# Fitting a minibinder to guanylyl cyclase domain containing 1

The starting design is a 69-residue minibinder that lays its third strand alongside a strand of its target, guanylyl cyclase domain containing 1, from jawed vertebrates.

Target sequence: EGGQDEAGGPVDPQEQAELPSASACRYLGQLDDSEFERALQELQLTRSIWTIDLAYLMHHFGVRHRFCTQTLGVDKGYKNQSFYRKHFDTEETRVNQLFAQAKACKVLVEKCTVSIKDIQAHLAQGHVAIVLVNSVDLCSSPVKYCCFTPSGHRCFCRTPDYQGHFIVLRGYNRATGCIFYNNPAYADPGMCSTSISNFEEARTSYGTDEDILFVYLDS

Starting binder: ERLKLRATFPASIEEAKAFIEQNQEQFGLTKKDITSVEEKDGKIVFKYSSDQPADDVVFVKDSNYKKLN

Predicted starting complex, target first:
Amino acid sequence: EGGQDEAGGPVDPQEQAELPSASACRYLGQLDDSEFERALQELQLTRSIWTIDLAYLMHHFGVRHRFCTQTLGVDKGYKNQSFYRKHFDTEETRVNQLFAQAKACKVLVEKCTVSIKDIQAHLAQGHVAIVLVNSVDLCSSPVKYCCFTPSGHRCFCRTPDYQGHFIVLRGYNRATGCIFYNNPAYADPGMCSTSISNFEEARTSYGTDEDILFVYLDS
Amino acid sequence: ERLKLRATFPASIEEAKAFIEQNQEQFGLTKKDITSVEEKDGKIVFKYSSDQPADDVVFVKDSNYKKLN
């Protein structure tokens, strides 16, 4: 990530990584690209995607969900992080309105603390979850986010600034304490695993609001 | 090569077994500790030699999450 002048803020990975958020939604809704683009236009999601945006998308496609977060709104301290800084004022206004309108729009958002036990119970019932993590914390540690089938590696970076990233939880290993997930943003998006301790560190990093979007399969 | 390895998550018991065999260290599994494999309710469940009541390893299958309206 070169100079701060080209794309700045949370949107840089997501200008191309619109596909990661799109992949998560398309995976859950089985949408093709044109249906997804229309939904983005109808919901006016044009620059960056926050977890609340994904909750509105789930509702739009009729997918039962529950969005859990520690912050019902935008933490003003985030304006000091490079990931959030460039468009912060515009995004703050937009996102706070989404939180304020959620109940009227039938988008289920709750302030709640979620444990790994809660997450595992959800997965054990055959459901998935979309989780916001700080991928930079994991880049500063060797092989914590190694994809186990892909030919490529996760980046082993120096300690850069916070970088928010969505992953889709798909399973776990209780005996070894691992979480399985897809990372829709990466070129090699195969199944990945990480330890529970690494996952909790990345998920509770300052900047994530401990956001979890539980997605339920109706059968 | 962003589109090269799309969604390779296991969709069957056979794929899940192959996946585990290829990646035993990352998943903390060995084949010889597995006592059962069951596919049900949209997931693939592997159980190990264990005195625990919960499933040991769960893969939520790649399935059609078509419309809920």

Binder residues Asp56, Val58 and Val60 form backbone hydrogen bonds with the target's Arg174, Tyr172 and Arg170. Beside them, the binder's Phe9, Phe19, Phe27 and Phe59 gather around a hydrophobic target patch at Phe180 and Met191, while its C-terminal tail rests near target Val63 and Leu217.

All structures here are predictions, and every change in binding is a computational model's estimate rather than a measurement. Each trial mutates the template, meaning the best design so far.

## The tail, the pairing strand and their surroundings

Binder Asp62 only grazes target Tyr27 and Arg170, so what does Asp62 to Asn do? The design ranks far better and becomes the template. The pose shifts, and Asn62 hydrogen bonds to Arg170. An acid might seem the natural partner for arginine, but the neutral amide may be easier to settle into this interface.

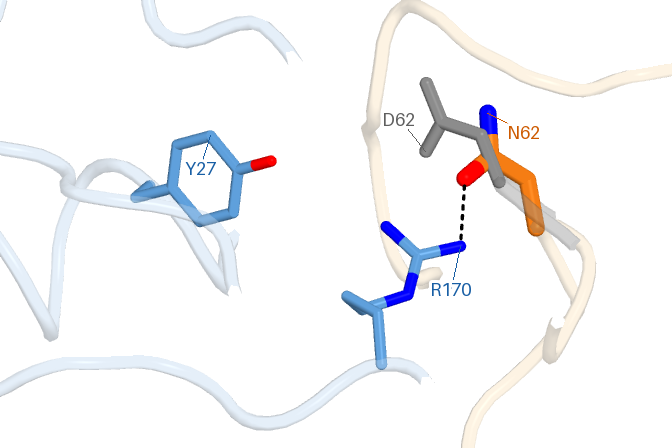
Asp62 to Asn beside target Tyr27 and Arg170, with the old side chain gray, the new one orange and target residues blue. These views use one predicted model apiece and draw its polar contacts as dashes; only those that persist from model to model count as bonds in the text.

Binder Ala7 brushes target Arg170 and Asn182, while Gln22 has no lasting contact. What comes of Ala7 to Gly with Gln22 to Ser? Predicted affinity is essentially unchanged, and the template stays. Neither new residue holds the target, and although the pose shifts, these side chains seem to contribute little here.

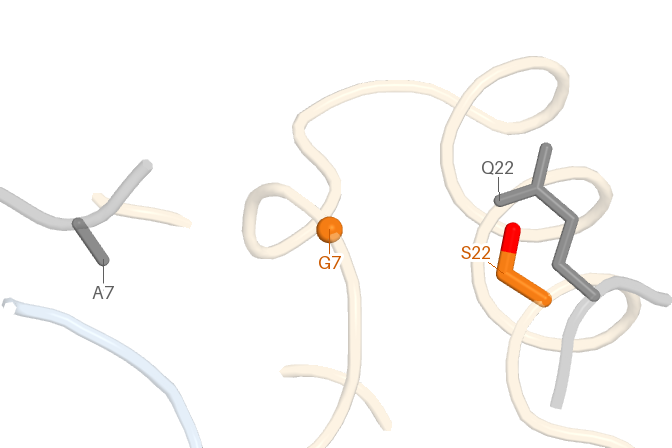
Ala7 to Gly and Gln22 to Ser, with the old binder overlaid on the new pose.

Binder Asn64 shares a backbone hydrogen bond with target Asp218. Does lengthening it by one carbon, Asn64 to Gln, matter? The variant scores far below the template and is dropped. The pose moves but the bond survives, so the contacts do not explain the loss.

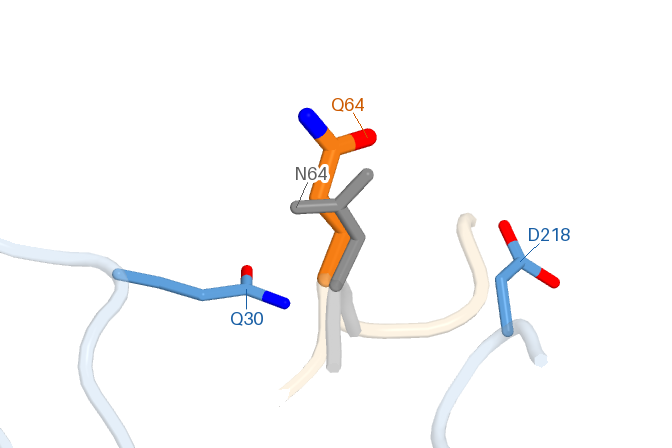
Asn64 to Gln near target Gln30 and Asp218.

Binder Phe59 sits against target Phe180 and Met191, and Leu68 against target His59 and Gly62 through Arg64. How does Phe59 to Trp with Leu68 to Ile fare? Predicted affinity decreases sharply, and both are discarded. In a shifted pose, Trp59 keeps the same partners, while Ile68 loses His59, Arg64 and a backbone bond to Gly62. Either the larger ring or isoleucine's branching near the backbone could be responsible.

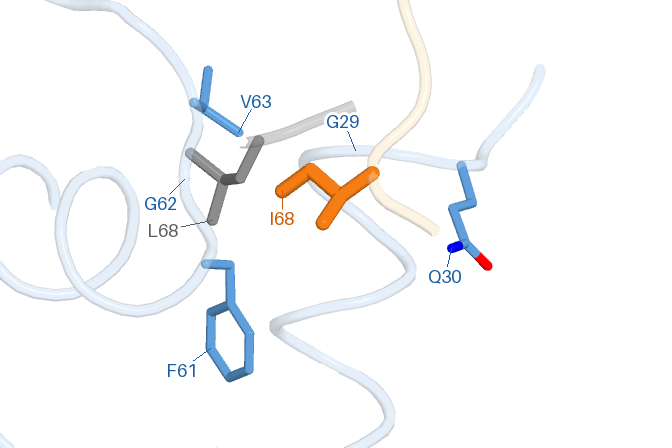
Leu68 to Ile near target Phe61, Gly62 and Val63, with the old binder overlaid on the new pose.

Binder Asn23, in the first helix, has no stable partner. Tyr65 touches target Leu28, Val63, Val215 and Leu217 and hydrogen bonds to Leu28's backbone. What follows from Asn23 to Glu with Tyr65 to Phe? The pair ranks better and is carried forward. As the pose adjusts, Glu23 hydrogen bonds to target Asn173 and Ser193, while Phe65 gives up the hydrogen bond but keeps its hydrophobic neighbors. The helix's new bonds, a plain ring in a nonpolar pocket, or both may account for the gain.

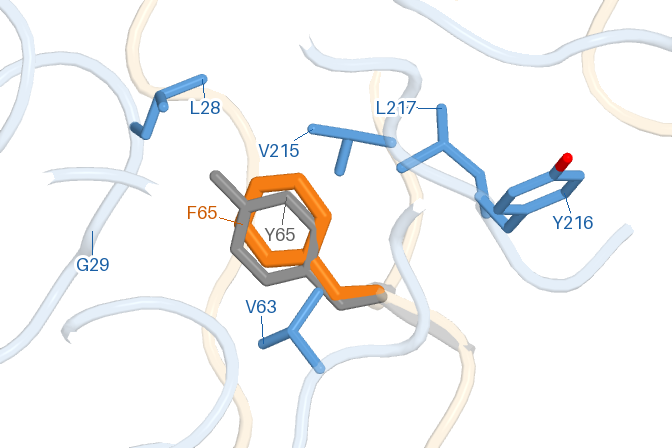
Tyr65 to Phe among target Leu28, Val63, Val215 and Leu217.

With binder Val37 off the interface and Asn64 still bonded to target Asp218's backbone, what about Val37 to Ala with Asn64 to Lys? Predicted affinity increases, giving a new template. Lys64 keeps the backbone bond and adds a salt bridge to Asp218, while Ala37 stays out of contact. The binder's N-terminus also picks up target Ser34 and Phe36. The charge pairing may help, but neither mutation is tested alone.

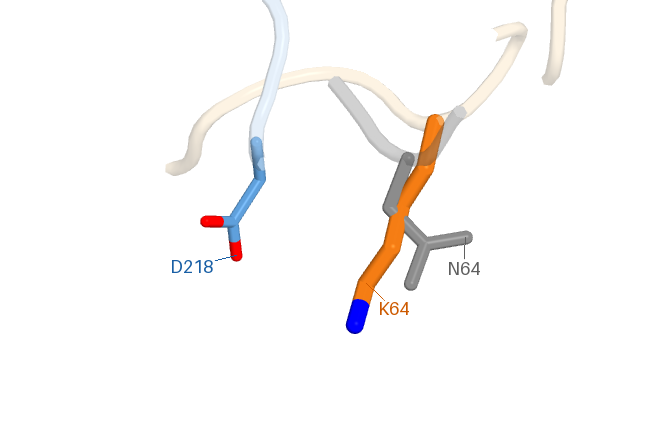
Asn64 to Lys beside target Asp218.

Binder Asp55 bonds through its backbone to target Arg174, and Phe59 leans on target Phe180. Where does Asp55 to Glu with Phe59 to Trp land? It scores below the template and is set aside. Glu55 loses the bond, and Trp59 trades Phe180 for target Arg170 and Met191. Both designs containing Trp59 fall back, suggesting that the smaller ring fits better, though each carries a second mutation.

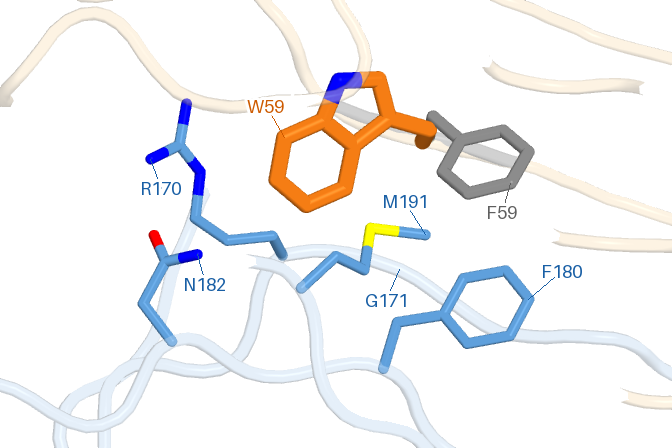
Phe59 to Trp near target Arg170, Phe180 and Met191.

## The chain ends and the rim of the interface

Binder Leu3 nestles against target Ser34, Phe36 and Phe61. What happens with Leu3 to Met? The ranking hardly moves, and the template keeps leucine. Met3 finds no steady partner, and neighboring Lys4 loses its backbone bonds to the target, so this stretch probably supplies little of the predicted affinity.

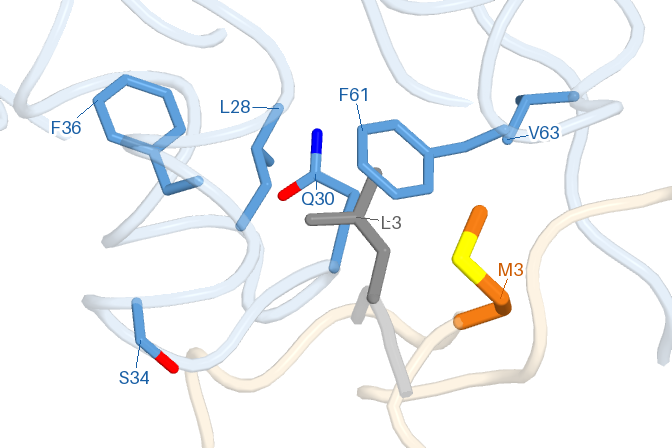
Leu3 to Met near target Ser34, Phe36 and Phe61.

Binder Phe9 covers target Thr149, Pro150, Gly190 and Met191. What if Phe9 to Asp joins Leu3 to Glu, replacing the leucine by target Phe36? The design ranks worse and is not kept. Glu3 disengages, and Asp9 forms a salt bridge with target Arg170 but retains only Met191 of its former partners. The new charge pair probably cannot repay the lost hydrophobic packing, although the two mutations' effects are not separated.

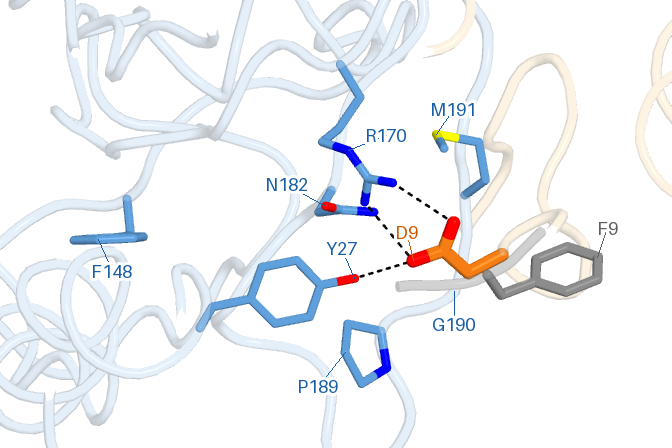
Phe9 to Asp near target Arg170, Gly190 and Met191.

Binder Tyr48 hydrogen bonds to target Asn173 and touches Ala175. Binder Lys66 pairs its backbone with target Arg64 and Tyr216 and lies along Leu217 and Asp218. How does the design respond to Tyr48 to Phe with Lys66 to Glu? Predicted affinity decreases steeply, so the template stands. The binder adopts a different pose in which neither new residue keeps a contact. Repulsion between Glu66 and target Asp218 is one plausible cause, and the missing hydroxyl another.

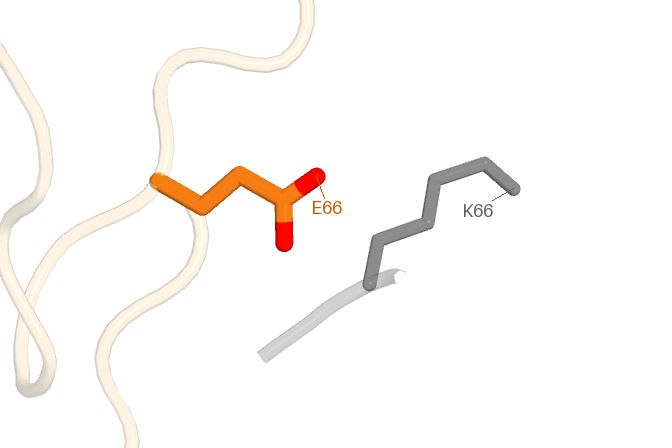
Lys66 to Glu, with the old binder overlaid on the new pose.

Binder Arg2 bonds to the backbones of target Gly29 and Ser34, next to Leu3's site on target Ser34, Phe36 and Phe61. What is the effect of Arg2 to Glu with Leu3 to Val? The result is about level with the template, which remains. Glu2 only skims Ser34, and Val3 still reaches both rings. The arginine's bonds appear dispensable.

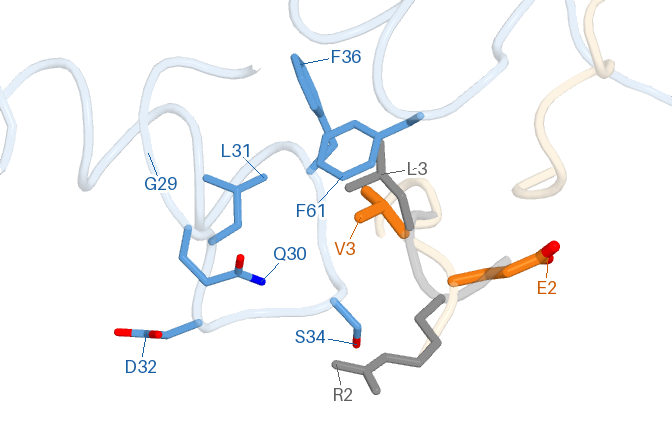
Arg2 to Glu and Leu3 to Val near target Gly29, Ser34, Phe36 and Phe61.

Binder Lys64 has its salt bridge to target Asp218, and Leu68 lies along target Gly62 through Arg64. How does Lys64 to His with Leu68 to Tyr compare? It ranks about the same and is not adopted. Both backbone bonds persist, His64 loses the salt bridge, and Tyr68 additionally reaches target His65. Either the bridge matters little or the added packing offsets its loss.

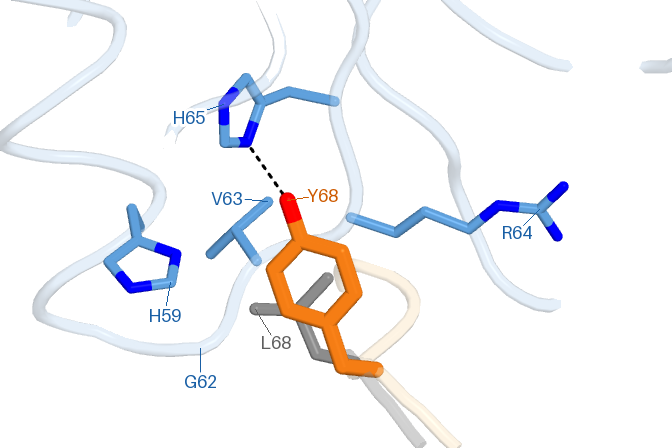
Leu68 to Tyr beside target Gly62, Val63, Arg64 and His65.

Binder Gln22 now touches target Phe148, while Tyr48 meets target Asn173 and Ala175. What does Gln22 to Glu with Tyr48 to Phe bring? Predicted affinity holds roughly steady, leaving the template in place. Glu22 adds a salt bridge to target Arg154, and Phe48 keeps Ala175 but loses the hydrogen bond. Since Phe48 is tolerated here, Lys66 to Glu is the likelier cause of the earlier steep drop.

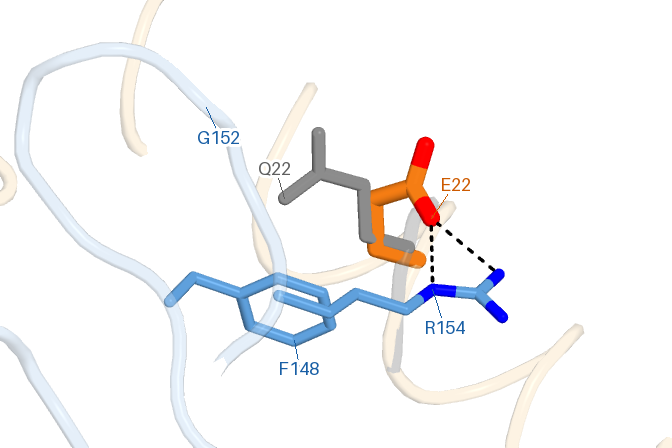
Gln22 to Glu near target Phe148, Gly152 and Arg154.

Does Arg2 to Met alone, replacing the binder residue bonded to target Gly29 and Ser34, change anything? The two designs score about alike, and the template is retained. Met2 moves to target Gln41, Gln44 and Leu45, and binder Leu3 leaves its site too. The N-terminus seems to have several comparable resting places.

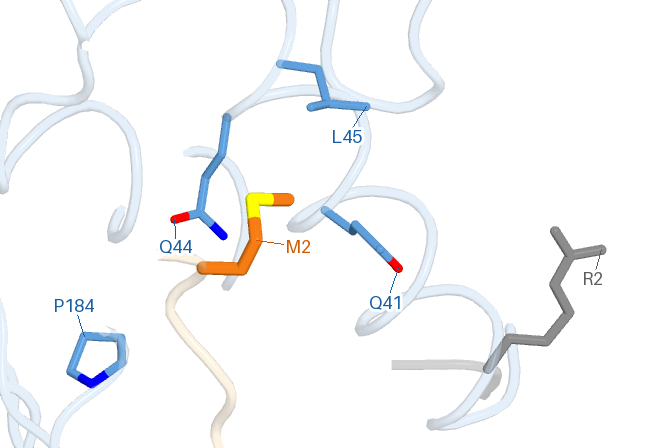
Arg2 to Met near target Gln41, Gln44 and Leu45, with the old binder overlaid on the new pose.

Binder Lys43 hydrogen bonds to target Ala124's backbone and touches Gly126, while Leu3 rests by target Phe36. What results from Leu3 to Lys with Lys43 to Tyr? This design ranks far worse and is rejected. Tyr43 lies against target Gln125 and Gly126 without the hydrogen bond, and Lys3 leaves the aromatic site. Because Met3 also leaves it at no evident cost, suspicion falls on position 43, though a charge at position 3 may contribute.

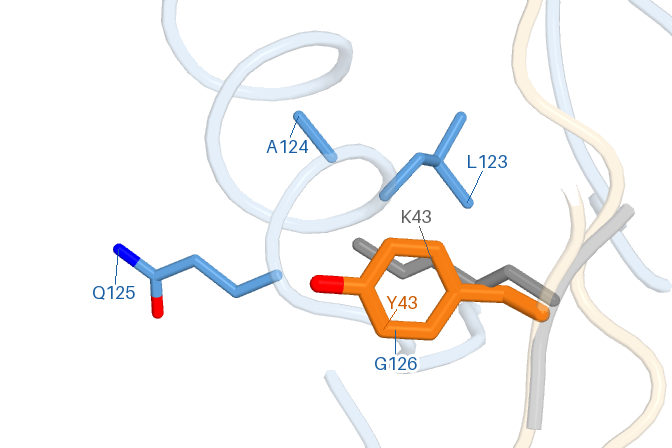
Lys43 to Tyr beside target Leu123, Ala124, Gln125 and Gly126.

## The whole interface

The best design carries Asn23 to Glu, Val37 to Ala, Asp62 to Asn, Asn64 to Lys and Tyr65 to Phe. It ranks far better than the start, and its interface is predicted with confidence.

Final binder: ERLKLRATFPASIEEAKAFIEQEQEQFGLTKKDITSAEEKDGKIVFKYSSDQPADDVVFVKNSKFKKLN

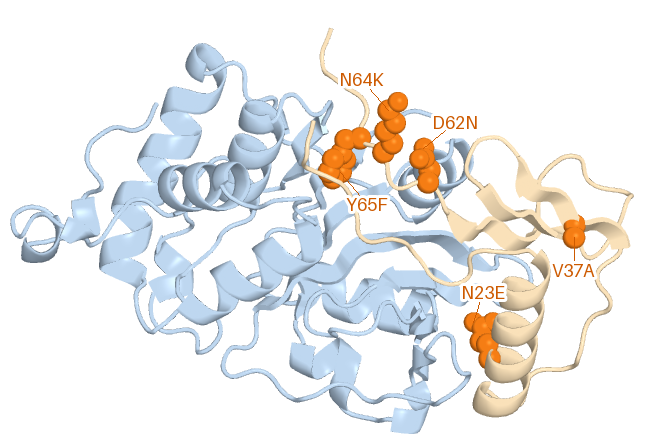
The final complex, with the target pale blue, the binder pale orange and the mutated side chains as orange spheres.

The predictions favor a binder whose residues 56 to 60 pair with the target's Arg170 to Arg174, with phenylalanines at 9, 19 and 59 covering target Phe180 and Met191. In the tail, they favor neutral Asn62, the only gain traced to a single mutation, along with backbone bonds from Lys64, Lys66 and Leu68. The preferred design also places nonpolar Phe65 against target Val63, Val215 and Leu217, and uses Glu23 and Lys43 to hydrogen bond with target Ser193 and Ala124.

The predictions argue against Gln64 in the binder and, less certainly because they come with other mutations, against Asp9, Tyr43, Trp59, Glu66, Ile68 and a charge at position 3. Binder positions 2 and 22 look tolerant, and new contacts there bring no evident gain in predicted affinity.